Editing an antibody Fv against a bacterial response regulator

The target is a bacterial response regulator transcription factor, possibly just one domain of it.

Target sequence: MVTLRAAGEQSERQQGGNQALIEPLSERELEVLQLVAAGLSNREISERLFLALSTVKGHNRNIYDKLQVQRRTEAIARARELGIL

Starting Fv, numbered sequentially along each chain: VH: EVQLQESGPSLVKPSQTLSLTCSVTGDSSNIISWSWIRKFPGNKLEYMGYIMLLGNTNYHPSLKSRISITRDTSKNQHYLQLSSVTTEDTATYYCANNNRGYWGEGTLVTVSA VL: DIVLTQSPATLSVTPGDSVSLSCRASQSINDELHWYQQKSHESPRLLIKYATTLQSGIPSRFSGSGSGTDFTLSINSVETEDFGMYFCQQGNRAIRTFGGGTKLEIK

A model of the two together, with the target as the first chain:
């Protein structure tokens, strides 16, 4: 979605960020992103969510692809910009 | 071991706001999302939405204008508010914690004039 | 929206029979399919997560298979406590959805 600097831009970003993605994040991917933003390592995430480490890494790759970023810090920043976080 | 328990009114009048509380007891340190689900007469289940660890929410599109899910971390509670209810909102309401598969016992809420 | 279609709607069996319940997704959901049991006047109980992983405390007569769009819950030698409703749930989207359920009842 192309955003212009309009009066409601921040409010709309907060409400529709995930749904504005070409492919929205799943609940599991949103949960992983929450833990990433909270500072958990992939191992800590795998323990918290009862997932194999390889599964957590796969979720991270999907998250990065959907947010169109390459790195963990970029994912957090982009998600906050979009209101997903 | 985690236990969830719903509480709130069992009868609500049309146009009012339905307010429910979910209390979580036991080892809740690994919970990252707090959700509400309802079961209609006829055994249809609807995932209403959830609030996540950092406070972000996601709601079923059909409910987005009427639903609010919030939490109080100090009390280990999360809450459902559903405004402008009609008889079609009559259902058994469950709170749940999907990353661990735990559900509350459910509470029947009847919306009747 | 991901639609989950469960079949059959009702399955009448005698204790000791082995049965399979089907859940078909309208789009691929990879392995993000979960199975729940709900008996009368009880809350749903998670049986299988991620298509094939048995939840802790669930008897080994339950098993799950499938990926993509076609999923199966199998019960080997049904016991009397197994009668009730069985729901599949997808977790591949931000908002989960449930199938319509299969009722497992005594013949």

All structures and binding effects here come from computation rather than measurement.

1. The first variant is L:G91S (H: and L: mark the binder's heavy and light chains; unprefixed residues are the target's). L:Gly91, in CDR-L3, only brushes Ser26, Glu27 and Arg28. Relative to the starting design, the edit makes a roughly equivalent predicted binder, so it is not kept. The serine forms a backbone-to-backbone hydrogen bond with Glu27, apparently to little effect.

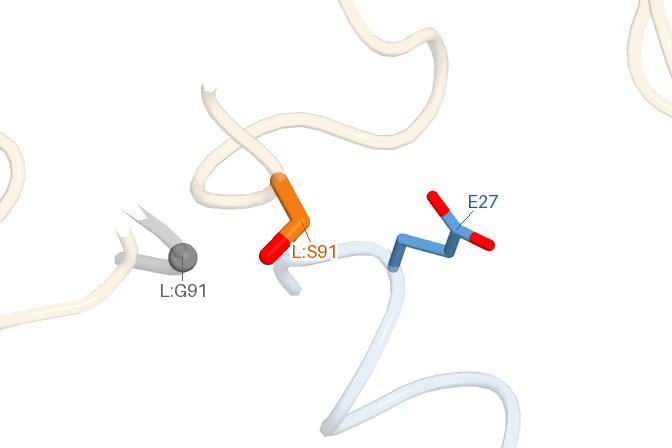
L:G91S beside Glu27, with the old side chain gray, the new one orange and target residues blue. Here and below, any dashes link polar atoms that lie close in one sampled model; some don't hold up in repeat predictions, and the text doesn't count them.

2. Next come H:S29I, L:I29V and L:N30R. H:Ser29, in CDR-H1, has a backbone hydrogen bond to Arg48, while the CDR-L1 residues make no steady contact. In predicted binding, the set is an improvement and becomes the running best. H:Ile29 packs on Arg48, L:Arg30 grazes Asn62 and L:Val29 stays clear. Elsewhere, H:Ser33 gains a hydrogen bond to Glu27 and L:Arg93 loses its backbone one. Isoleucine may suit arginine's aliphatic stem, but no single edit can be credited.

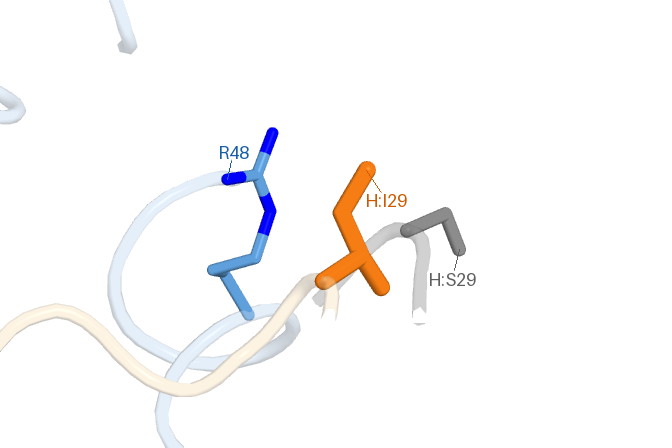
H:S29I beside Arg48.

3. L:E32A removes a CDR-L1 carboxylate that sits near the like-charged Glu29. This sequence is predicted to bind far more loosely than the running best and is dropped. No reliable pose emerges. Relieving repulsion would normally help, so the contacts don't explain this.

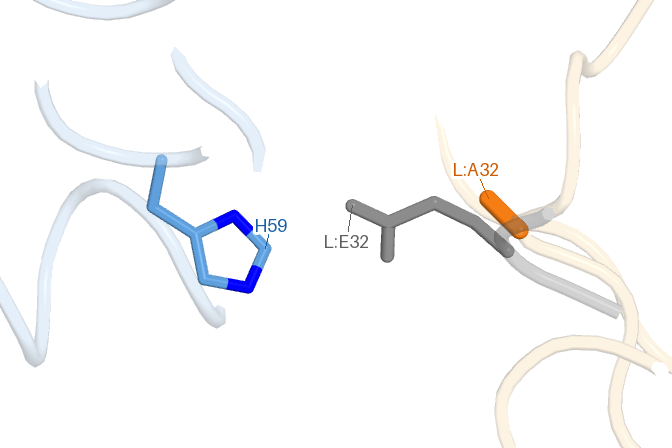
L:E32A near His59, with the variant laid onto the earlier pose.

4. This variant combines H:S33D, H:T57D and L:G91L. H:Ser33 hydrogen-bonds to Glu27 and Glu31, H:Thr57 skims Gln14 and Gln15, and L:Gly91 skims Ser26. With these edits, the binder is expected to hold the target far less firmly, and they are discarded. The complex cannot be modelled with confidence. An aspartate facing two glutamates is a plausible culprit, though it isn't tested alone.

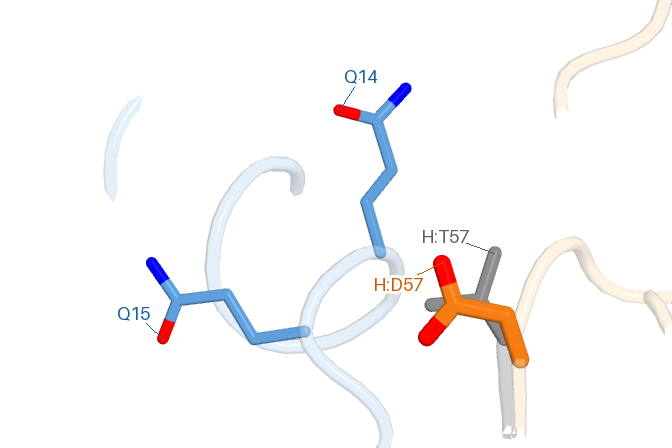
H:T57D near Gln14 and Gln15, with the variant laid onto the earlier pose.

5. H:L54M, L:Y50H and L:R96H go in together. H:Leu54 packs on Gln34 and bonds to it through the backbone, L:Tyr50 hydrogen-bonds to Arg28, and L:Arg96 forms a salt bridge with Glu27. Predicted affinity is badly compromised, so the running best stands. There is no dependable pose to inspect, but a mostly neutral histidine is probably a poor substitute in that salt bridge.

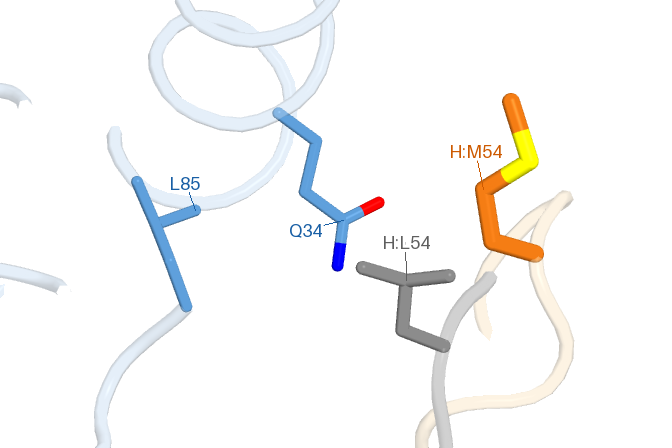
H:L54M with Gln34 and Leu85.

6. H:R100E reverses a charge in CDR-H3, where the arginine packs on Phe50. Relative to the running best, it makes a better predicted binder and is carried forward. The glutamate lightly touches Arg28 and Leu49, and L:Arg93 regains its backbone bond with Glu27. A negative charge likely suits the neighborhood of Arg28 better than a positive one.

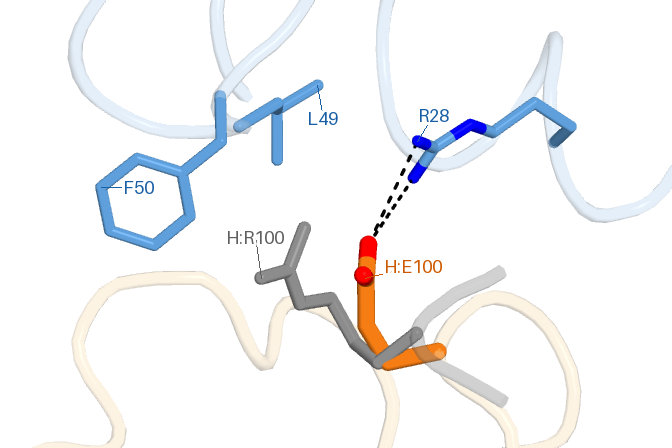
H:R100E among Arg28, Leu49 and Phe50.

7. Now take H:S33V, H:Y50R and L:G91Q. H:Ser33 bonds to Glu27 and Glu31, H:Tyr50 packs on Glu27, and L:Gly91 lies just within reach of Ser26 and Glu27. In modelled binding, this is a big step backward and is not kept. H:Arg50 gains a salt bridge with Glu27, but H:Val33 only grazes Glu31, L:Gln91 only grazes Glu27, and H:Tyr47 loses its hydrogen bond to Glu27. The new ion pair seemingly cannot repay the disrupted hydrogen bonding.

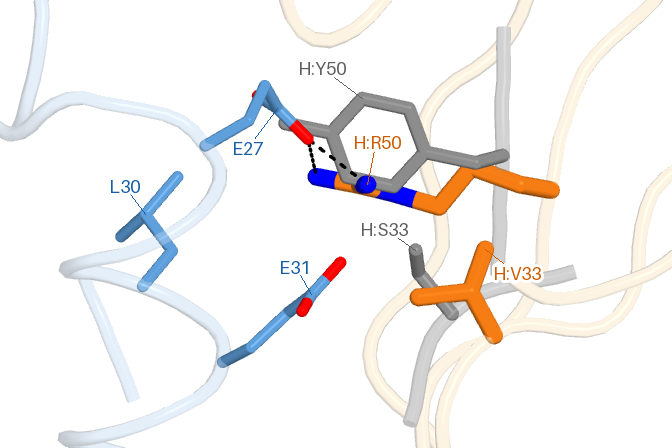
H:S33V and H:Y50R with Glu27, Leu30 and Glu31.

8. H:S33N, L:R30A and L:A94Y are tried together. H:Ser33 bonds to Glu27 and Glu31, L:Arg30 now has a salt bridge with Glu23, and L:Ala94 brushes Asn18, Leu25 through Glu27, and Leu30. The sequence is predicted to bind much more loosely and is set aside. It yields no trustworthy pose. Disturbed hydrogen bonds, the missing charge or crowding by tyrosine could each contribute.

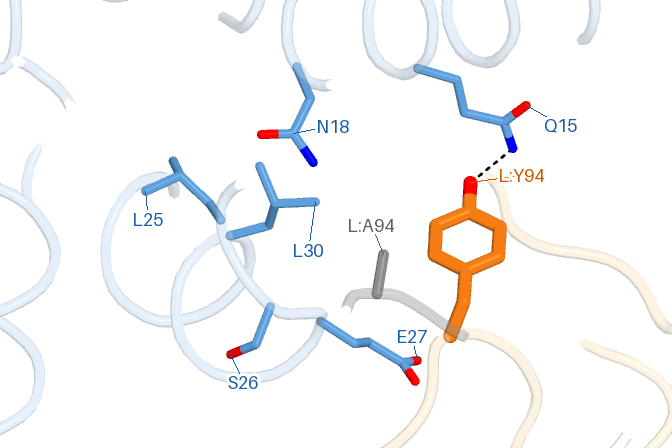
L:A94Y with Gln15, Asn18, Leu25, Ser26, Glu27 and Leu30.

9. H:T57Y changes a CDR-H2 threonine that has no steady target contact in the current model. With it, the binder is computed to hold the target far less firmly, so threonine stays. No convincing pose is found. The old contacts offer no explanation, though the ring may be too bulky beside the target's N-terminal helix.

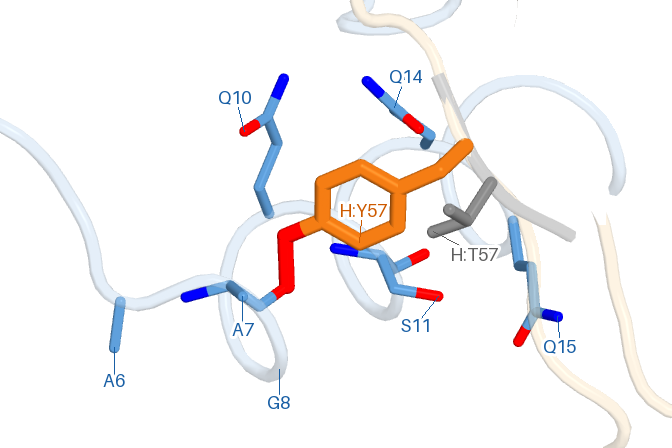
H:T57Y beside the target stretch from Ala6 to Gln15.

10. H:N99S shortens a CDR-H3 residue that packs on Arg28 and hydrogen-bonds to Glu31. Predicted affinity improves, making this the running best. Serine keeps both interactions, so the contacts alone don't account for the gain. Perhaps the smaller side chain makes the same bond with less strain.

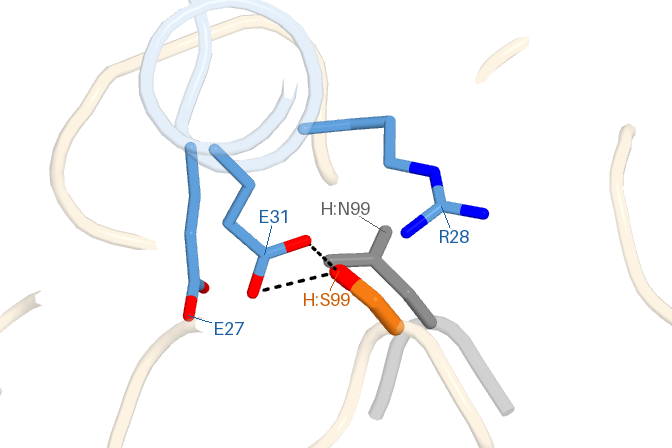
H:N99S with Glu27, Arg28 and Glu31.

11. L:N92H replaces a CDR-L3 asparagine in slight contact with Ser26. Relative to the running best, it makes a far poorer predicted binder and is dropped. Histidine only brushes Glu23 and Ser26, while neighboring L:Arg93 loses its backbone bond with Glu27. The asparagine may help shape the loop for that bond.

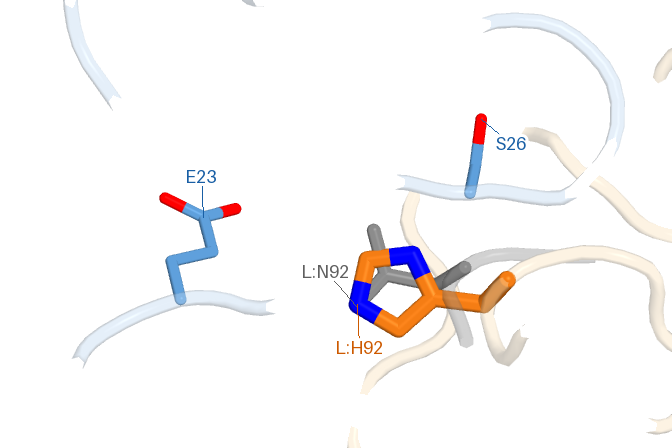
L:N92H near Glu23 and Ser26.

12. This variant carries H:S99R, L:T52S and L:N92L. H:Ser99 packs on Arg28 and bonds to Glu31, L:Thr52 has no steady contact, and L:Asn92 grazes Ser26. In computed binding, it is a long step backward and is discarded. H:Arg99 packs on Phe50 instead, L:Leu92 skims Ser26 and Glu27, and L:Ser52 stays clear. CDR-H1 loses packing on Gln34, Arg48 and Leu49. Arginine may be too large and positive beside Arg28, but the other edits could share the blame.

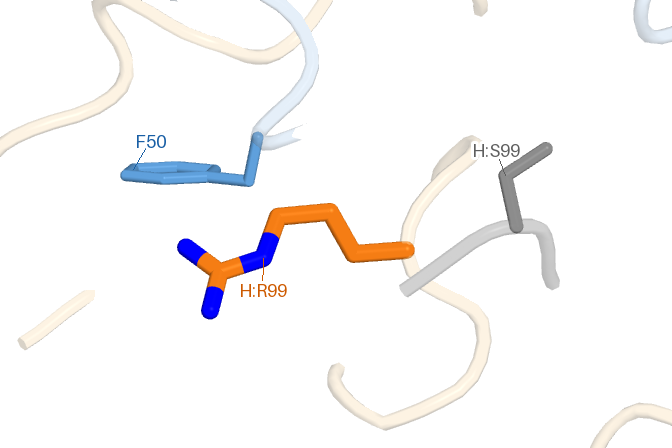
H:S99R near Phe50, with the old binder laid onto the new pose.

13. H:L53V alters a CDR-H2 residue whose backbone hydrogen-bonds to Gln34. The sequence is expected to bind far more loosely, so leucine remains. The pose shifts, valine scarcely reaches Gln34, and H:Asn97 loses its hydrogen bond to Glu31. Branching so close to the backbone may disturb the loop's geometry.

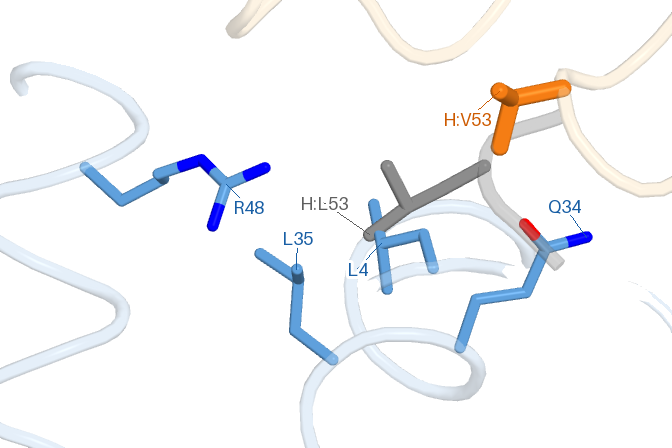
H:L53V with Leu4, Gln34, Leu35 and Arg48.

14. H:T57E revisits the threonine, which in the current running best hydrogen-bonds to Ser11 and the backbone of Ala7. With this edit, the modelled binder holds the target much less firmly, and it is not kept. Glutamate just touches Arg5 and Gln15, and the shifted pose costs packing on Ala37 and Leu49 despite new contacts elsewhere. Taken with the tyrosine and aspartate variants, this suggests a preference for something small and neutral.

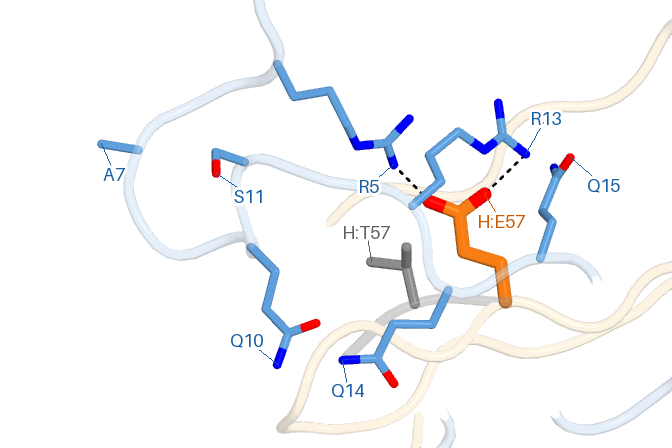
H:T57E among Arg5, Ala7, Ser11, Gln15 and their neighbors.

15. H:N58Q adds a methylene to a CDR-H2 side chain that hydrogen-bonds to Gln14. Predicted affinity is severely compromised, and the running best is unchanged. Glutamine packs on Leu30 instead, the pose moves, and CDR-H1 loses packing on Gln34, Arg48 and Leu49. The bond to Gln14 probably depends on the shorter reach.

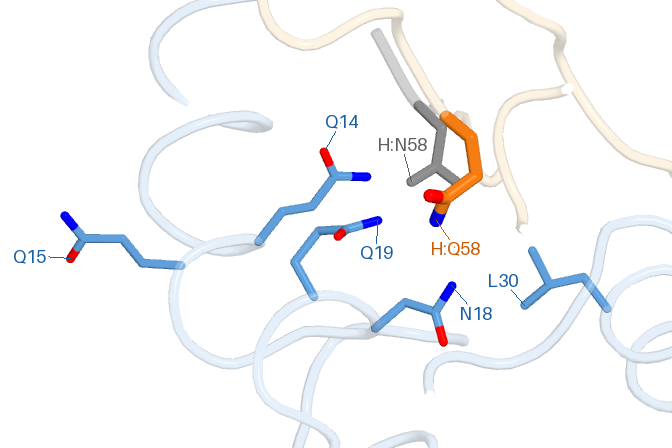
H:N58Q with Gln14, Gln15, Asn18, Gln19 and Leu30.

16. H:I32M, H:G55H and H:N56D come as a set. H:Ile32 packs on Glu31, Gln34, Leu35 and Leu49, and H:Gly55 skims Gln10 and Gln34. H:Asn56 bonds to Gln34 and packs on Gln14 and Leu85. Relative to the running best, the set makes a much poorer predicted binder and is dropped. No pose is credible. Altered packing, bulk in place of glycine and the loss of an amide donor are all possible causes.

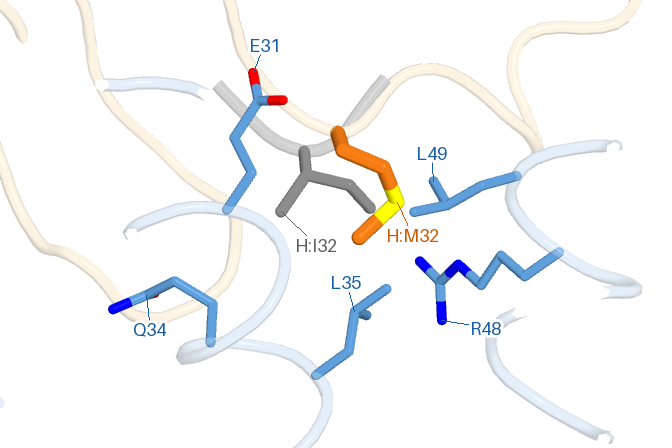
H:I32M with Glu31, Gln34, Leu35, Arg48 and Leu49, the variant laid onto the earlier pose.

17. L:R96E reverses the charge of the CDR-L3 arginine paired with Glu27. In predicted binding, it is a major step backward, so arginine stays. The pose shifts, and the glutamate bonds to Glu27's backbone but sits near its carboxylate. Repulsion in place of attraction likely outweighs the new hydrogen bonds that H:Ser35 and H:Tyr50 make to Glu27.

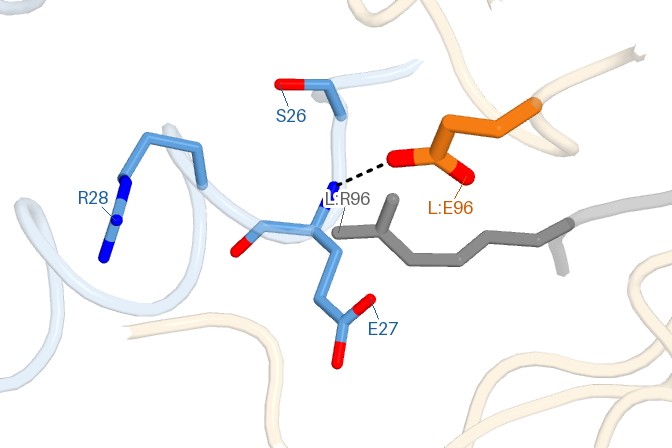
L:R96E with Ser26, Glu27 and Arg28.

18. L:R96H, now on its own, replaces the same salt-bridging arginine. The sequence is computed to bind far more loosely and is discarded. Histidine merely packs on Glu27, the pose moves, and H:Tyr47 and H:Tyr50 lose their hold on that residue. Like the glutamate variant, this suggests that Glu27 needs a long, positively charged partner.

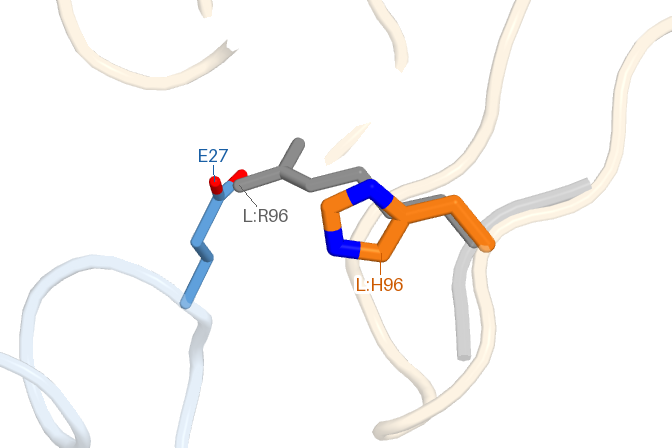
L:R96H beside Glu27, with the old binder laid onto the new pose.

The overall best is variant 10, carrying H:S29I, H:N99S, H:R100E, L:I29V and L:N30R. It is predicted to bind far better than the starting design, with a confidently modelled interface.

Final sequence: VH: EVQLQESGPSLVKPSQTLSLTCSVTGDSINIISWSWIRKFPGNKLEYMGYIMLLGNTNYHPSLKSRISITRDTSKNQHYLQLSSVTTEDTATYYCANNSEGYWGEGTLVTVSA VL: DIVLTQSPATLSVTPGDSVSLSCRASQSVRDELHWYQQKSHESPRLLIKYATTLQSGIPSRFSGSGSGTDFTLSINSVETEDFGMYFCQQGNRAIRTFGGGTKLEIK

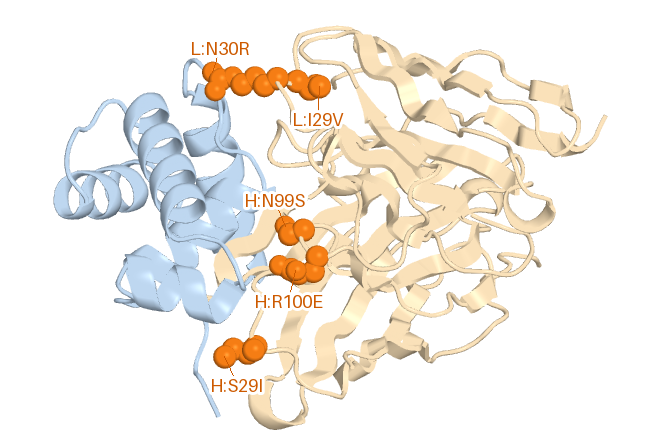
The final complex, with the target pale blue, the binder pale orange and side chains changed from the start as orange spheres.

So what does this target want? The predictions favor a binder built around the helix carrying Glu27, Arg28, Glu31 and Gln34. Glu27 takes a positive charge from L:Arg96, a backbone bond from L:Arg93 and contacts from H:Tyr47 and H:Tyr50. Glu31 suits small, neutral donors at H:Ser33, H:Asn97 and H:Ser99. Arg28 favors an acid at H:Glu100, which forms a salt bridge with it in the final model.

Around that core, the models favor aliphatic packing from H:Ile29 on Arg48 and H:Ile32 on Leu35 and Leu49, plus L:Arg30 opposite Glu23, though these positions are only edited in combinations. CDR-H2 does best with H:Leu53 and H:Leu54 presenting their backbone to Gln34, and with short polar side chains at H:Thr57 and H:Asn58 meeting Ser11 and Gln14.

The predictions argue against losing the charge at L:Arg96, enlarging H:Thr57 or H:Asn58, and putting valine at H:Leu53. They also favor leaving L:Glu32 and L:Asn92 alone, even though their own contacts look unpromising.